Scientist: The target is a transcriptional antiterminator from Gammaproteobacteria: MTNNYQPIDCSAHDILLEVATFQRTVEIVFRDEAGQIQAFHDRIRDVFTRAGEEFLLLGRGQLIRLDHLILVDGKPVTQGGKVSA

The starting nanobody, numbered sequentially along its chain, is: EVQLVESGGGLVQPGGSLTLSCAASGFGFSSRPSAWYRQAPGKKRELVAGITYSGRTDYMDSVKGRFTISRDNAKNSVYLQMNSLRAEDTAVYYCAEYAFDTTGGRGDWRLKSLWGQGTLVTVSS

Folding the sequences together gives this model.
Amino acid sequence: MTNNYQPIDCSAHDILLEVATFQRTVEIVFRDEAGQIQAFHDRIRDVFTRAGEEFLLLGRGQLIRLDHLILVDGKPVTQGGKVSA
Amino acid sequence: EVQLVESGGGLVQPGGSLTLSCAASGFGFSSRPSAWYRQAPGKKRELVAGITYSGRTDYMDSVKGRFTISRDNAKNSVYLQMNSLRAEDTAVYYCAEYAFDTTGGRGDWRLKSLWGQGTLVTVSS
């Protein structure tokens, strides 16, 4: 089922790319499917799209849709109304 | 196919210098960070230096002040200048980048890691 996914800002994609490239273990704060705030220290294993939605796979195997991210490495993840694409 | 190719490794004496190069084939400049890693025999691969597309750099502590990472986006290349080399710098050096791979079609993409095959640096006492 589609819900109203909104892509994250281009600057937030840059943060994810940097963390993945440097293989850093960083704090990742997100809202889970039950609506609870979760915080893990982990690396980024994968970032991908599926059917127009963007996802983050943590090293531990946790899958997070990118619009549920709150902070990565202490930087806020915002939904982009003005992405560079 | 997209490849990263390292070059510039070799045998040097302690205190010597080398410049490593990493050239990417099959992609243009982008907002892609690049990194150099190294792996000595029997050791885990470790990050040596990283550089963002905008030029911000990061170094492991033991190489700060001796190594300089740089990039030339027009040539699709990343460099590691290694000065004041020590025996403990002996390792195979790899460059790495991550890219969004769109070959899956239908507007889908995924983050794909790209690694070179490595270049050996030997610092003999």
């Amino acid at each position: 089922m589609t819900n109203n996914y909104q892509p994250i800002d281009c600057s937030a994609h840059d943060i994810l790319l940097e963390v993945a490239t440097f293989q850093r273990t960083v704090e990742i704060v997100f809202r889970d499917e039950a609506g609870q705030i979760q915080a893990f220290h982990d690396r980024i294993r994968d970032v991908f799209t599926r059917a127009g939605e963007e996802f983050l796979l943590l090293g531990r195997g946790q899958l997070i849709r990118l619009d549920h991210l709150i902070l990565v490495d202490g930087k806020p993840v915002t939904q982009g109304g003005k992405v560079s694409a | 196919e997209v490849q990263l190719v390292e070059s510039g490794g070799g045998l040097v004496q302690p205190g010597g210098s080398l410049t490593l190069s990493c050239a990417a084939s099959g992609f243009g400049f982008s907002s892609r960070p690049s990194a150099w890693y190294r792996q000595a025999p029997g050791k885990k691969r470790e990050l040596v230096a990283g550089i963002t597309y905008s030029g911000r750099t990061d170094y492991m502590d033991s190489v700060k002040g001796r190594f300089t990472i740089s990039r030339d986006n027009a040539k699709n290349s990343v460099y590691l200048q290694m000065n004041s080399l020590r025996a403990e710098d002996t390792a195979v050096y790899y460059c790495a980048e991550y890219a969004f791979d769109t070959t899956g079609g239908r507007g889908d993409w995924r983050l794909k890691s790209l690694w070179g095959q490595g270049t050996l640096v030997t610092v003999s006492s």

Colleague: Every structure here is predicted, and every verdict on binding is computed from those structures rather than measured.

Scientist: The first round makes two edits to the nanobody, T52→S in CDR2 and D108→I in CDR3. How does it fare?

Colleague: It gives a large predicted loss, so the starting design remains the current lead. There, binder T52 rests against target E18, and binder D108 forms a hydrogen bond with target T49. Serine lacks threonine's methyl group, and an isoleucine side chain cannot form hydrogen bonds, so either edit could remove something useful. The variant cannot be placed reliably on the target, and the two effects cannot be separated.

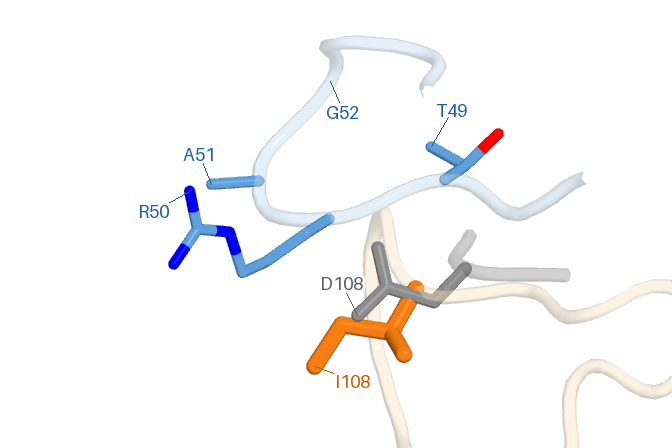
Binder D108→I is shown near target T49, R50, A51 and G52, with the old side chain in gray, the new one in orange and the target's residues in blue. These views use one predicted model apiece and draw its polar contacts as dashes; a bond that most other predictions lack is treated as absent in the text.

Scientist: What about T102→P in CDR3?

Colleague: That is predicted to boost binding greatly, and it becomes the current lead. Neither threonine nor proline keeps a steady contact with the target from this position. The new contacts appear elsewhere: binder Y98 forms a hydrogen bond with target Q23, binder R110 packs against target D46, and binder L111 meets target A20. Proline restricts the backbone, so it may favor a loop shape that presents those residues better.

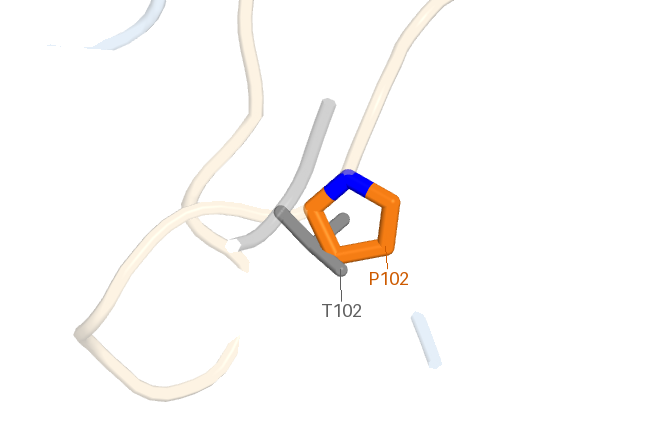
Binder T102→P is shown, with no target residue close enough to be drawn.

Scientist: With P102 carried forward, what does W109→I do in the same loop?

Colleague: The variant is expected to be a much weaker binder, and W109 stays. In the current lead, this tryptophan lies against target H13, V47, F48, T49 and E54, while its backbone hydrogen-bonds with target T49. With isoleucine, no dependable bound arrangement emerges. Isoleucine is hydrophobic too, but it probably cannot cover the surface that the broad indole ring does, and the backbone pairing may rely on that support.

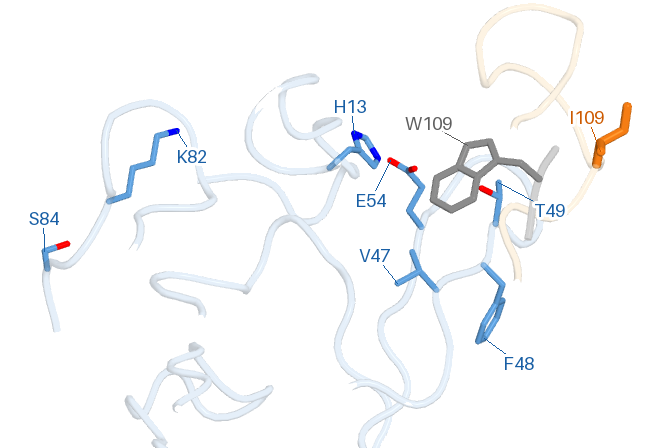
Binder W109→I is shown with target residues including H13, V47, F48, T49 and E54.

Scientist: Next come I51→T in CDR2 and F100→L in CDR3, together. What happens?

Colleague: The pair underperforms badly in silico, and neither edit is kept. Binder I51 only grazes target F22, whereas binder F100 sits against target H13, L17 and V47. The variant's position on the target is too uncertain to read new contacts. Leucine may fill the aromatic ring's space poorly, and a polar threonine could disturb the nanobody's own packing beneath CDR2, but this round cannot divide the blame.

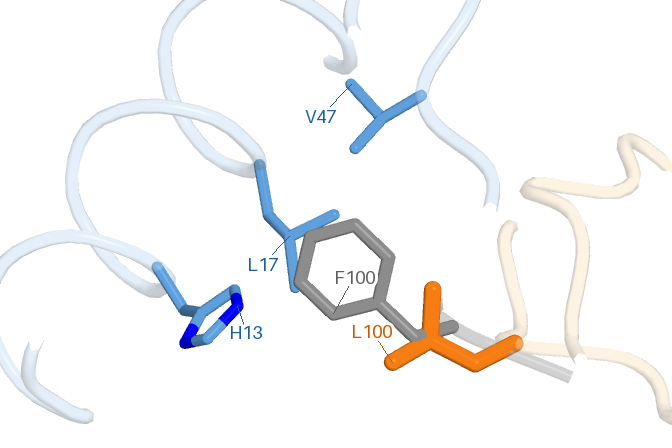
Binder F100→L is shown beside target H13, L17 and V47.

Scientist: How about P33→V in CDR1 with R56→Y in CDR2?

Colleague: Together they are predicted to impair binding severely, so the current lead stands. Binder P33 nestles against L17, T21 and F22 on a target helix, and binder R56 makes a salt bridge with E18 on that helix. Valine changes the shape of the first contact, while tyrosine removes the positive charge from the second. Either could explain why the variant has no convincing placement.

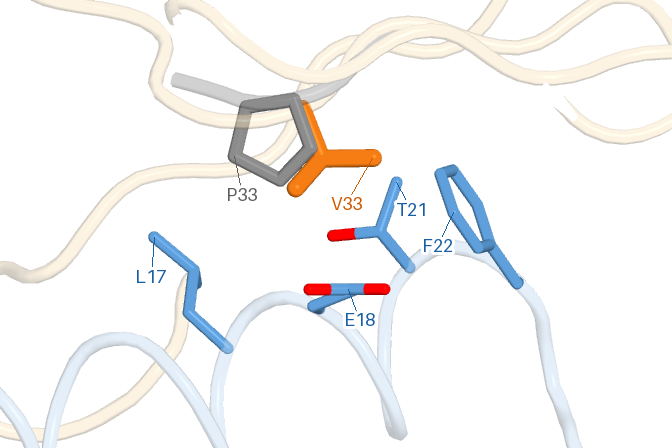
Binder P33→V is laid onto the earlier design's pose, beside target L17, E18, T21 and F22.

Scientist: And if two CDR3 neighbors change, R110→L and L111→Q?

Colleague: The result is a large predicted loss, and both edits are dropped. Binder R110 forms a salt bridge with target D46 and lies along target F48. Binder L111 touches target A20, D46 and V47, and pairs backbone to backbone with that valine. The edits remove a charge and make a hydrophobic side chain polar, plausibly spoiling the match to this target strand. No reliable complex is predicted, so the new contacts are unknown.

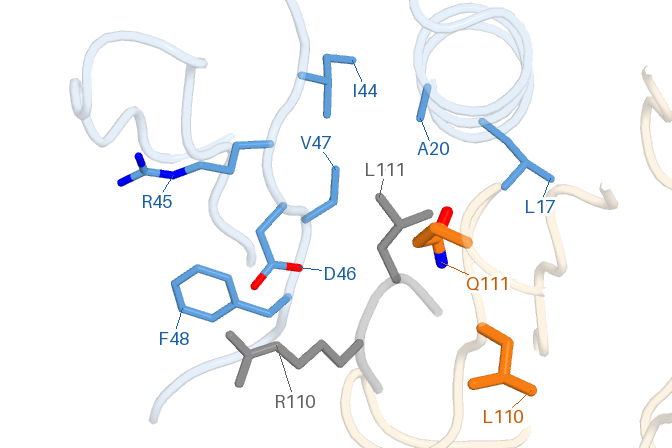
Binder R110→L and L111→Q are laid onto the earlier design's pose, near target residues including A20, D46, V47 and F48.

Scientist: What does A35→M in CDR1 do?

Colleague: It is predicted to diminish binding sharply, so alanine stays. The small methyl group of binder A35 meets the ring of target F22. With methionine, the nanobody has no well-defined position on the target. Both side chains are nonpolar, which suggests that the trouble is a lack of room for the longer one.

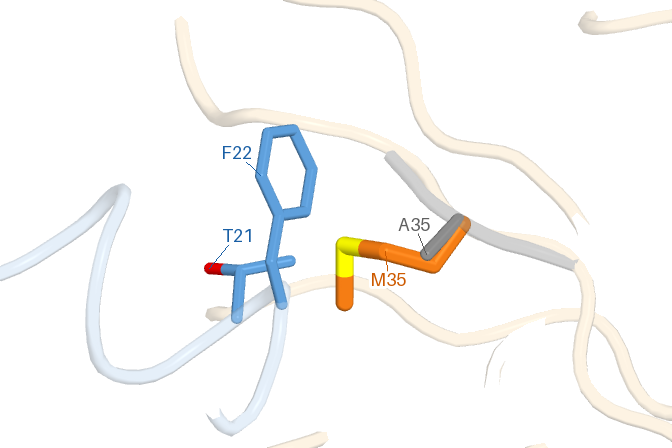
Binder A35→M is laid onto the earlier design's pose, next to target T21 and F22.

Scientist: Back at binder position 33, how does P33→S fare alone?

Colleague: It underperforms by a wide margin in silico, and proline is retained. The fit against target L17, T21 and F22 gives way to an uncertain placement. This time the loss belongs to position 33 alone. Proline's compact, nonpolar ring probably suits that helix face while steadying CDR1. The earlier valine variant is consistent with this, although it carries a second edit.

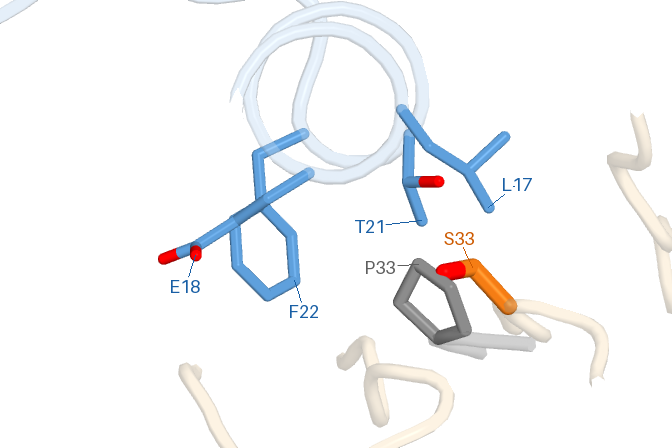
Binder P33→S is shown with target L17, E18, T21 and F22.

Scientist: And R110→L by itself, leaving binder L111 in place?

Colleague: This is expected to be a far weaker binder than the current lead, and it is set aside. Leucine cannot replace arginine's salt bridge with target D46, and no trustworthy structure shows whether it still reaches target F48. The charge pair therefore looks important. Since this edit alone is so damaging, the earlier double edit tells us little about L111→Q.

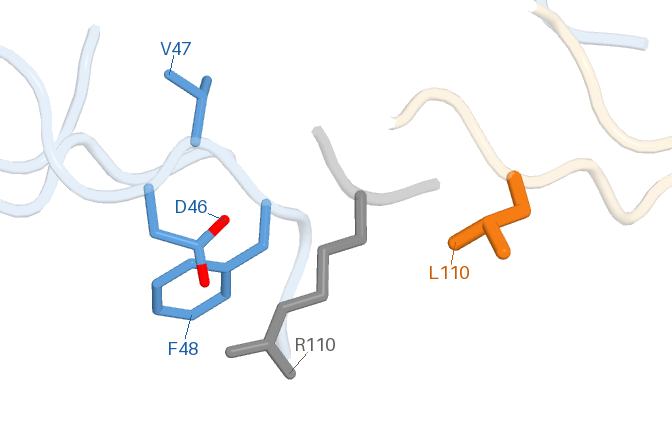
Binder R110→L is laid onto the earlier design's pose, alongside target D46, V47 and F48.

Scientist: What happens with an aromatic residue at binder position 35, A35→Y?

Colleague: A large predicted loss follows, and A35 is kept. Aromatic rings can stack, but here alanine's contact with target F22 is exchanged for no credible binding arrangement. Methionine and tyrosine differ in chemistry and share greater bulk, so crowding is the simplest reading of both results.

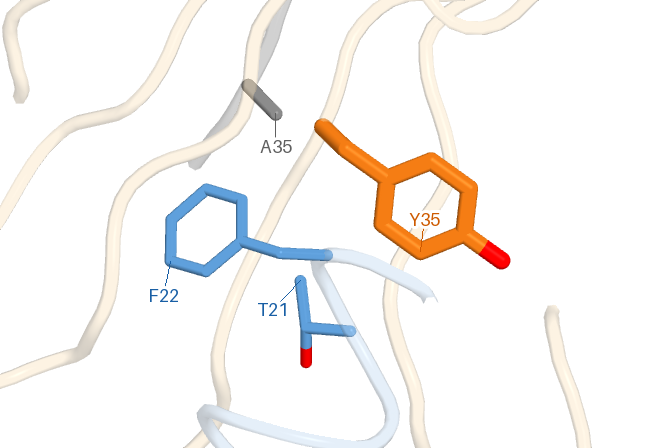
Binder A35→Y is shown near target T21 and F22.

Scientist: How does F100→L do without the edit at binder I51?

Colleague: It is predicted to impair binding, so phenylalanine stays. Leucine keeps the contact with target L17 but loses those with H13 and V47. The ring apparently spans the gap between the target's helix and strand in a way that leucine cannot. The loss is smaller than with I51→T included, suggesting that the threonine adds harm, at least in that combination.

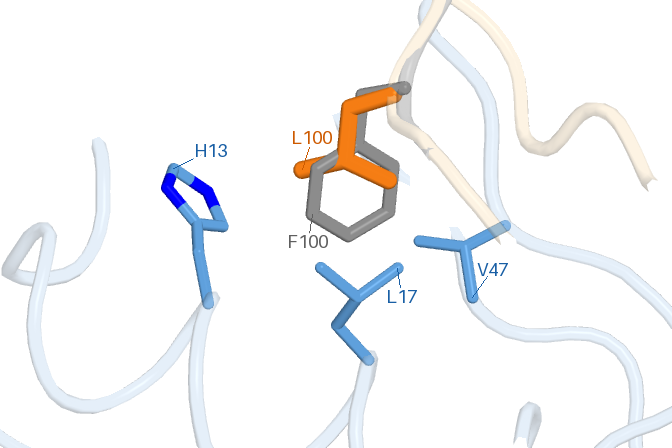
Binder F100→L is shown among target H13, L17 and V47.

Scientist: What about Y53→K in CDR2?

Colleague: That brings a predicted gain, and K53 joins P102 in the current lead. The tyrosine has no lasting contact with the target, while the lysine forms a salt bridge with target D14. Its long, positively charged side chain seems well suited to this acidic stretch of helix, where target E18 already pairs with binder R56.

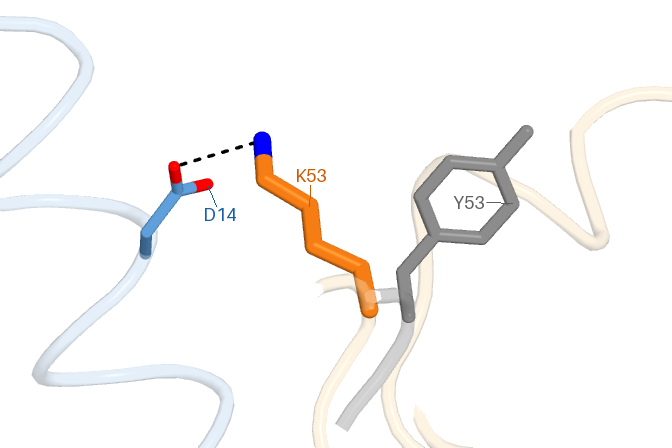
Binder Y53→K is shown with target D14.

Scientist: On that background, what does G28→T in CDR1 do?

Colleague: Predicted binding is essentially unchanged, and the edit is not carried forward. Neither glycine nor threonine engages the target consistently. The position seems able to accept a small side chain without affecting the interface.

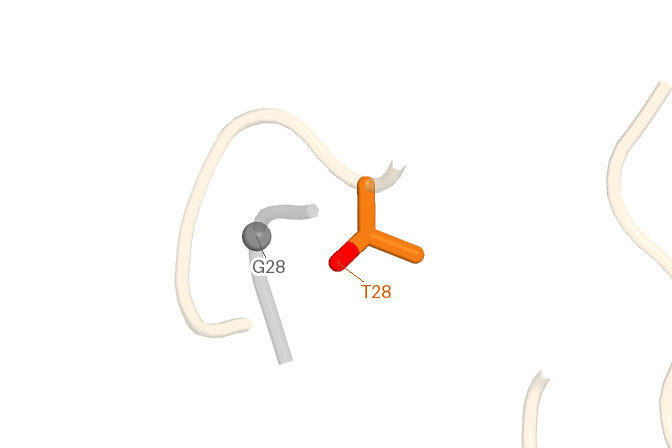
Binder G28→T is shown, with no target residue near enough to appear.

Scientist: Returning to CDR3, how does R110→H fare?

Colleague: It underperforms in silico, so arginine remains. Histidine only brushes target D46, V47 and F48, without arginine's salt bridge or close packing. It is shorter and mostly uncharged at neutral pH. Taken with the leucine result, this suggests that the position needs reach and positive charge together.

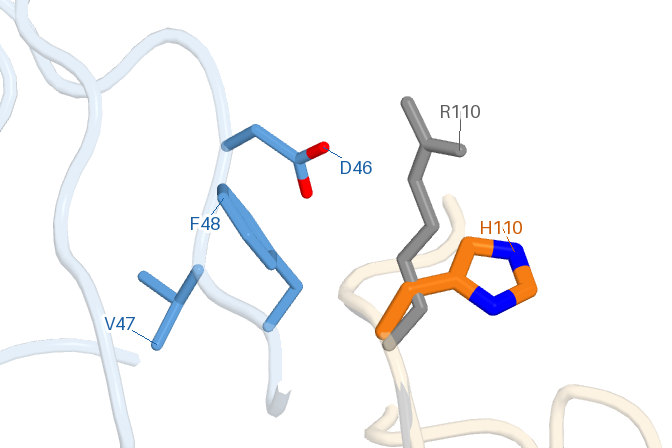
Binder R110→H is shown beside target D46, V47 and F48.

Scientist: And G50→R in CDR2?

Colleague: The edit is predicted to diminish binding greatly, and glycine stays. Binder G50 makes only glancing contact with target F22, and the arginine variant cannot be positioned with any certainty. A long, charged side chain probably has no room here, and nearby target R24 could repel it. A residue with little contact may still matter by leaving space.

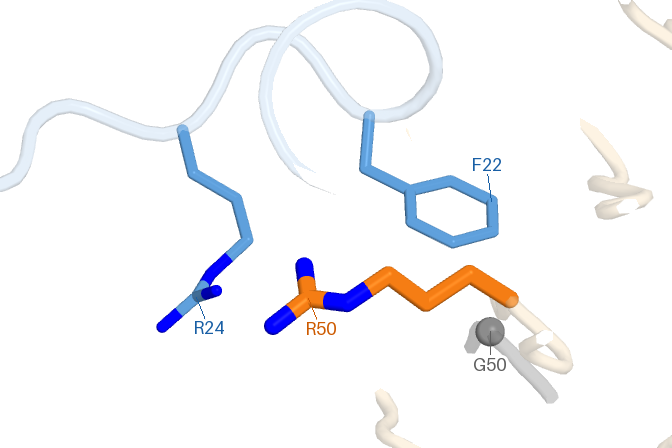
Binder G50→R is shown near target F22 and R24.

Scientist: What comes of D58→M, also in CDR2?

Colleague: It comes out about level in silico, so the current lead keeps D58. The aspartate just skims target R24, whereas methionine settles against target F22. That added packing may be offset by losing a weak attraction to the arginine, though the contacts do not settle the question.

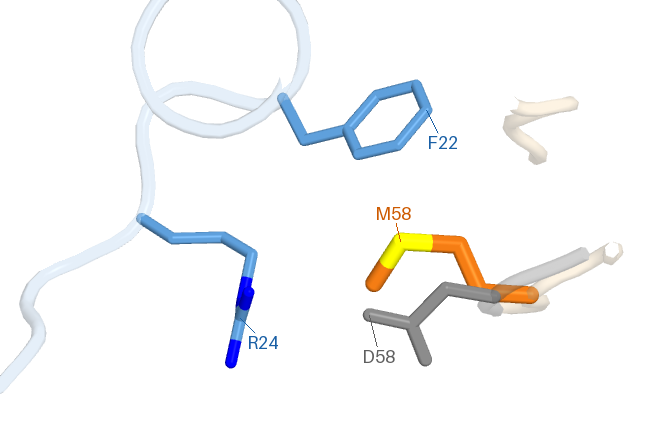
Binder D58→M is shown with target F22 and R24.

Scientist: How about A99→L and R106→G together in CDR3?

Colleague: The pair is predicted to improve binding, and both edits enter the current lead. Binder residue 99 only grazes target L17, whether it is alanine or leucine, and binder residue 106 has no steady target contact before or after. The contacts therefore do not explain the gain. A change in the loop's shape or internal packing is possible, but neither edit can be credited alone.

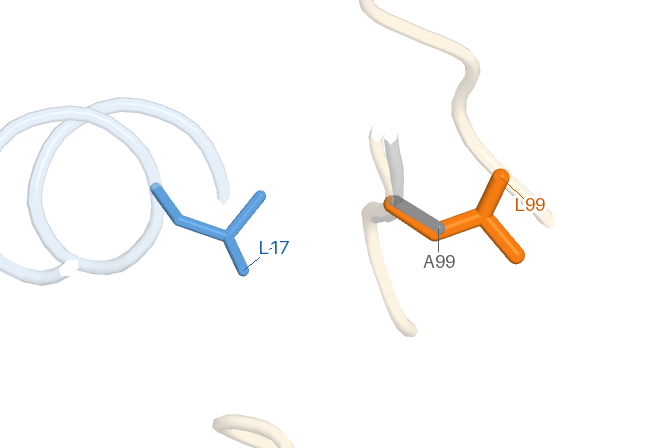
Binder A99→L is shown near target L17.

Scientist: Which design ranks highest overall?

Colleague: The one carrying Y53→K, A99→L, T102→P and R106→G. It is expected to be a much stronger binder than the start, and its interface is predicted with confidence. Its sequence is: EVQLVESGGGLVQPGGSLTLSCAASGFGFSSRPSAWYRQAPGKKRELVAGITKSGRTDYMDSVKGRFTISRDNAKNSVYLQMNSLRAEDTAVYYCAEYLFDPTGGGGDWRLKSLWGQGTLVTVSS

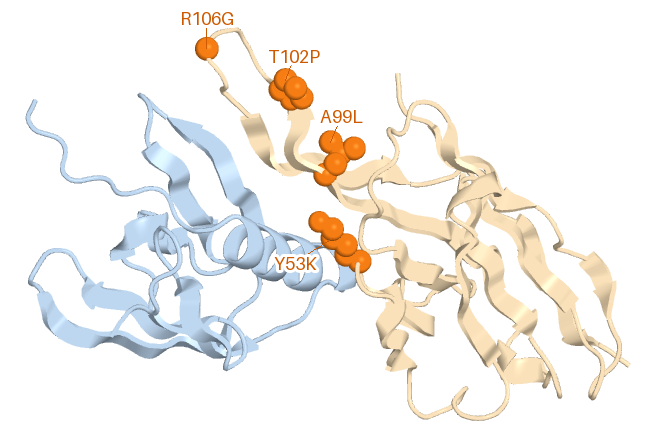
The whole final complex is shown with the target in pale blue, the binder in pale orange and the side chains that differ from the start as orange spheres.

Scientist: So what does this target want from a binder?

Colleague: The predictions favor a binder that holds a helix and a neighboring strand together. On the helix, they favor compact residues around target L17, T21 and F22: proline at binder position 33, alanine at 35 and glycine at 50. Long, positive side chains at binder 53 and 56 complement target D14 and E18. Binder Y37, L47, T52 and Y98 also contact this region, although no round isolates their contributions.

Between helix and strand, the predictions favor broad aromatic rings at binder F100 and W109. Along the strand, the backbones of binder W109 and L111 pair with target T49 and V47, binder D108 hydrogen-bonds with target T49, and binder R110 supplies the length and charge to meet target D46. Proline at binder 102 is favored too, perhaps because it shapes this loop.

The predictions argue against adding bulk at binder 35 or 50, replacing P33, trading either CDR3 aromatic at 100 or 109 for a smaller aliphatic side chain, or putting a shorter, neutral residue in place of R110.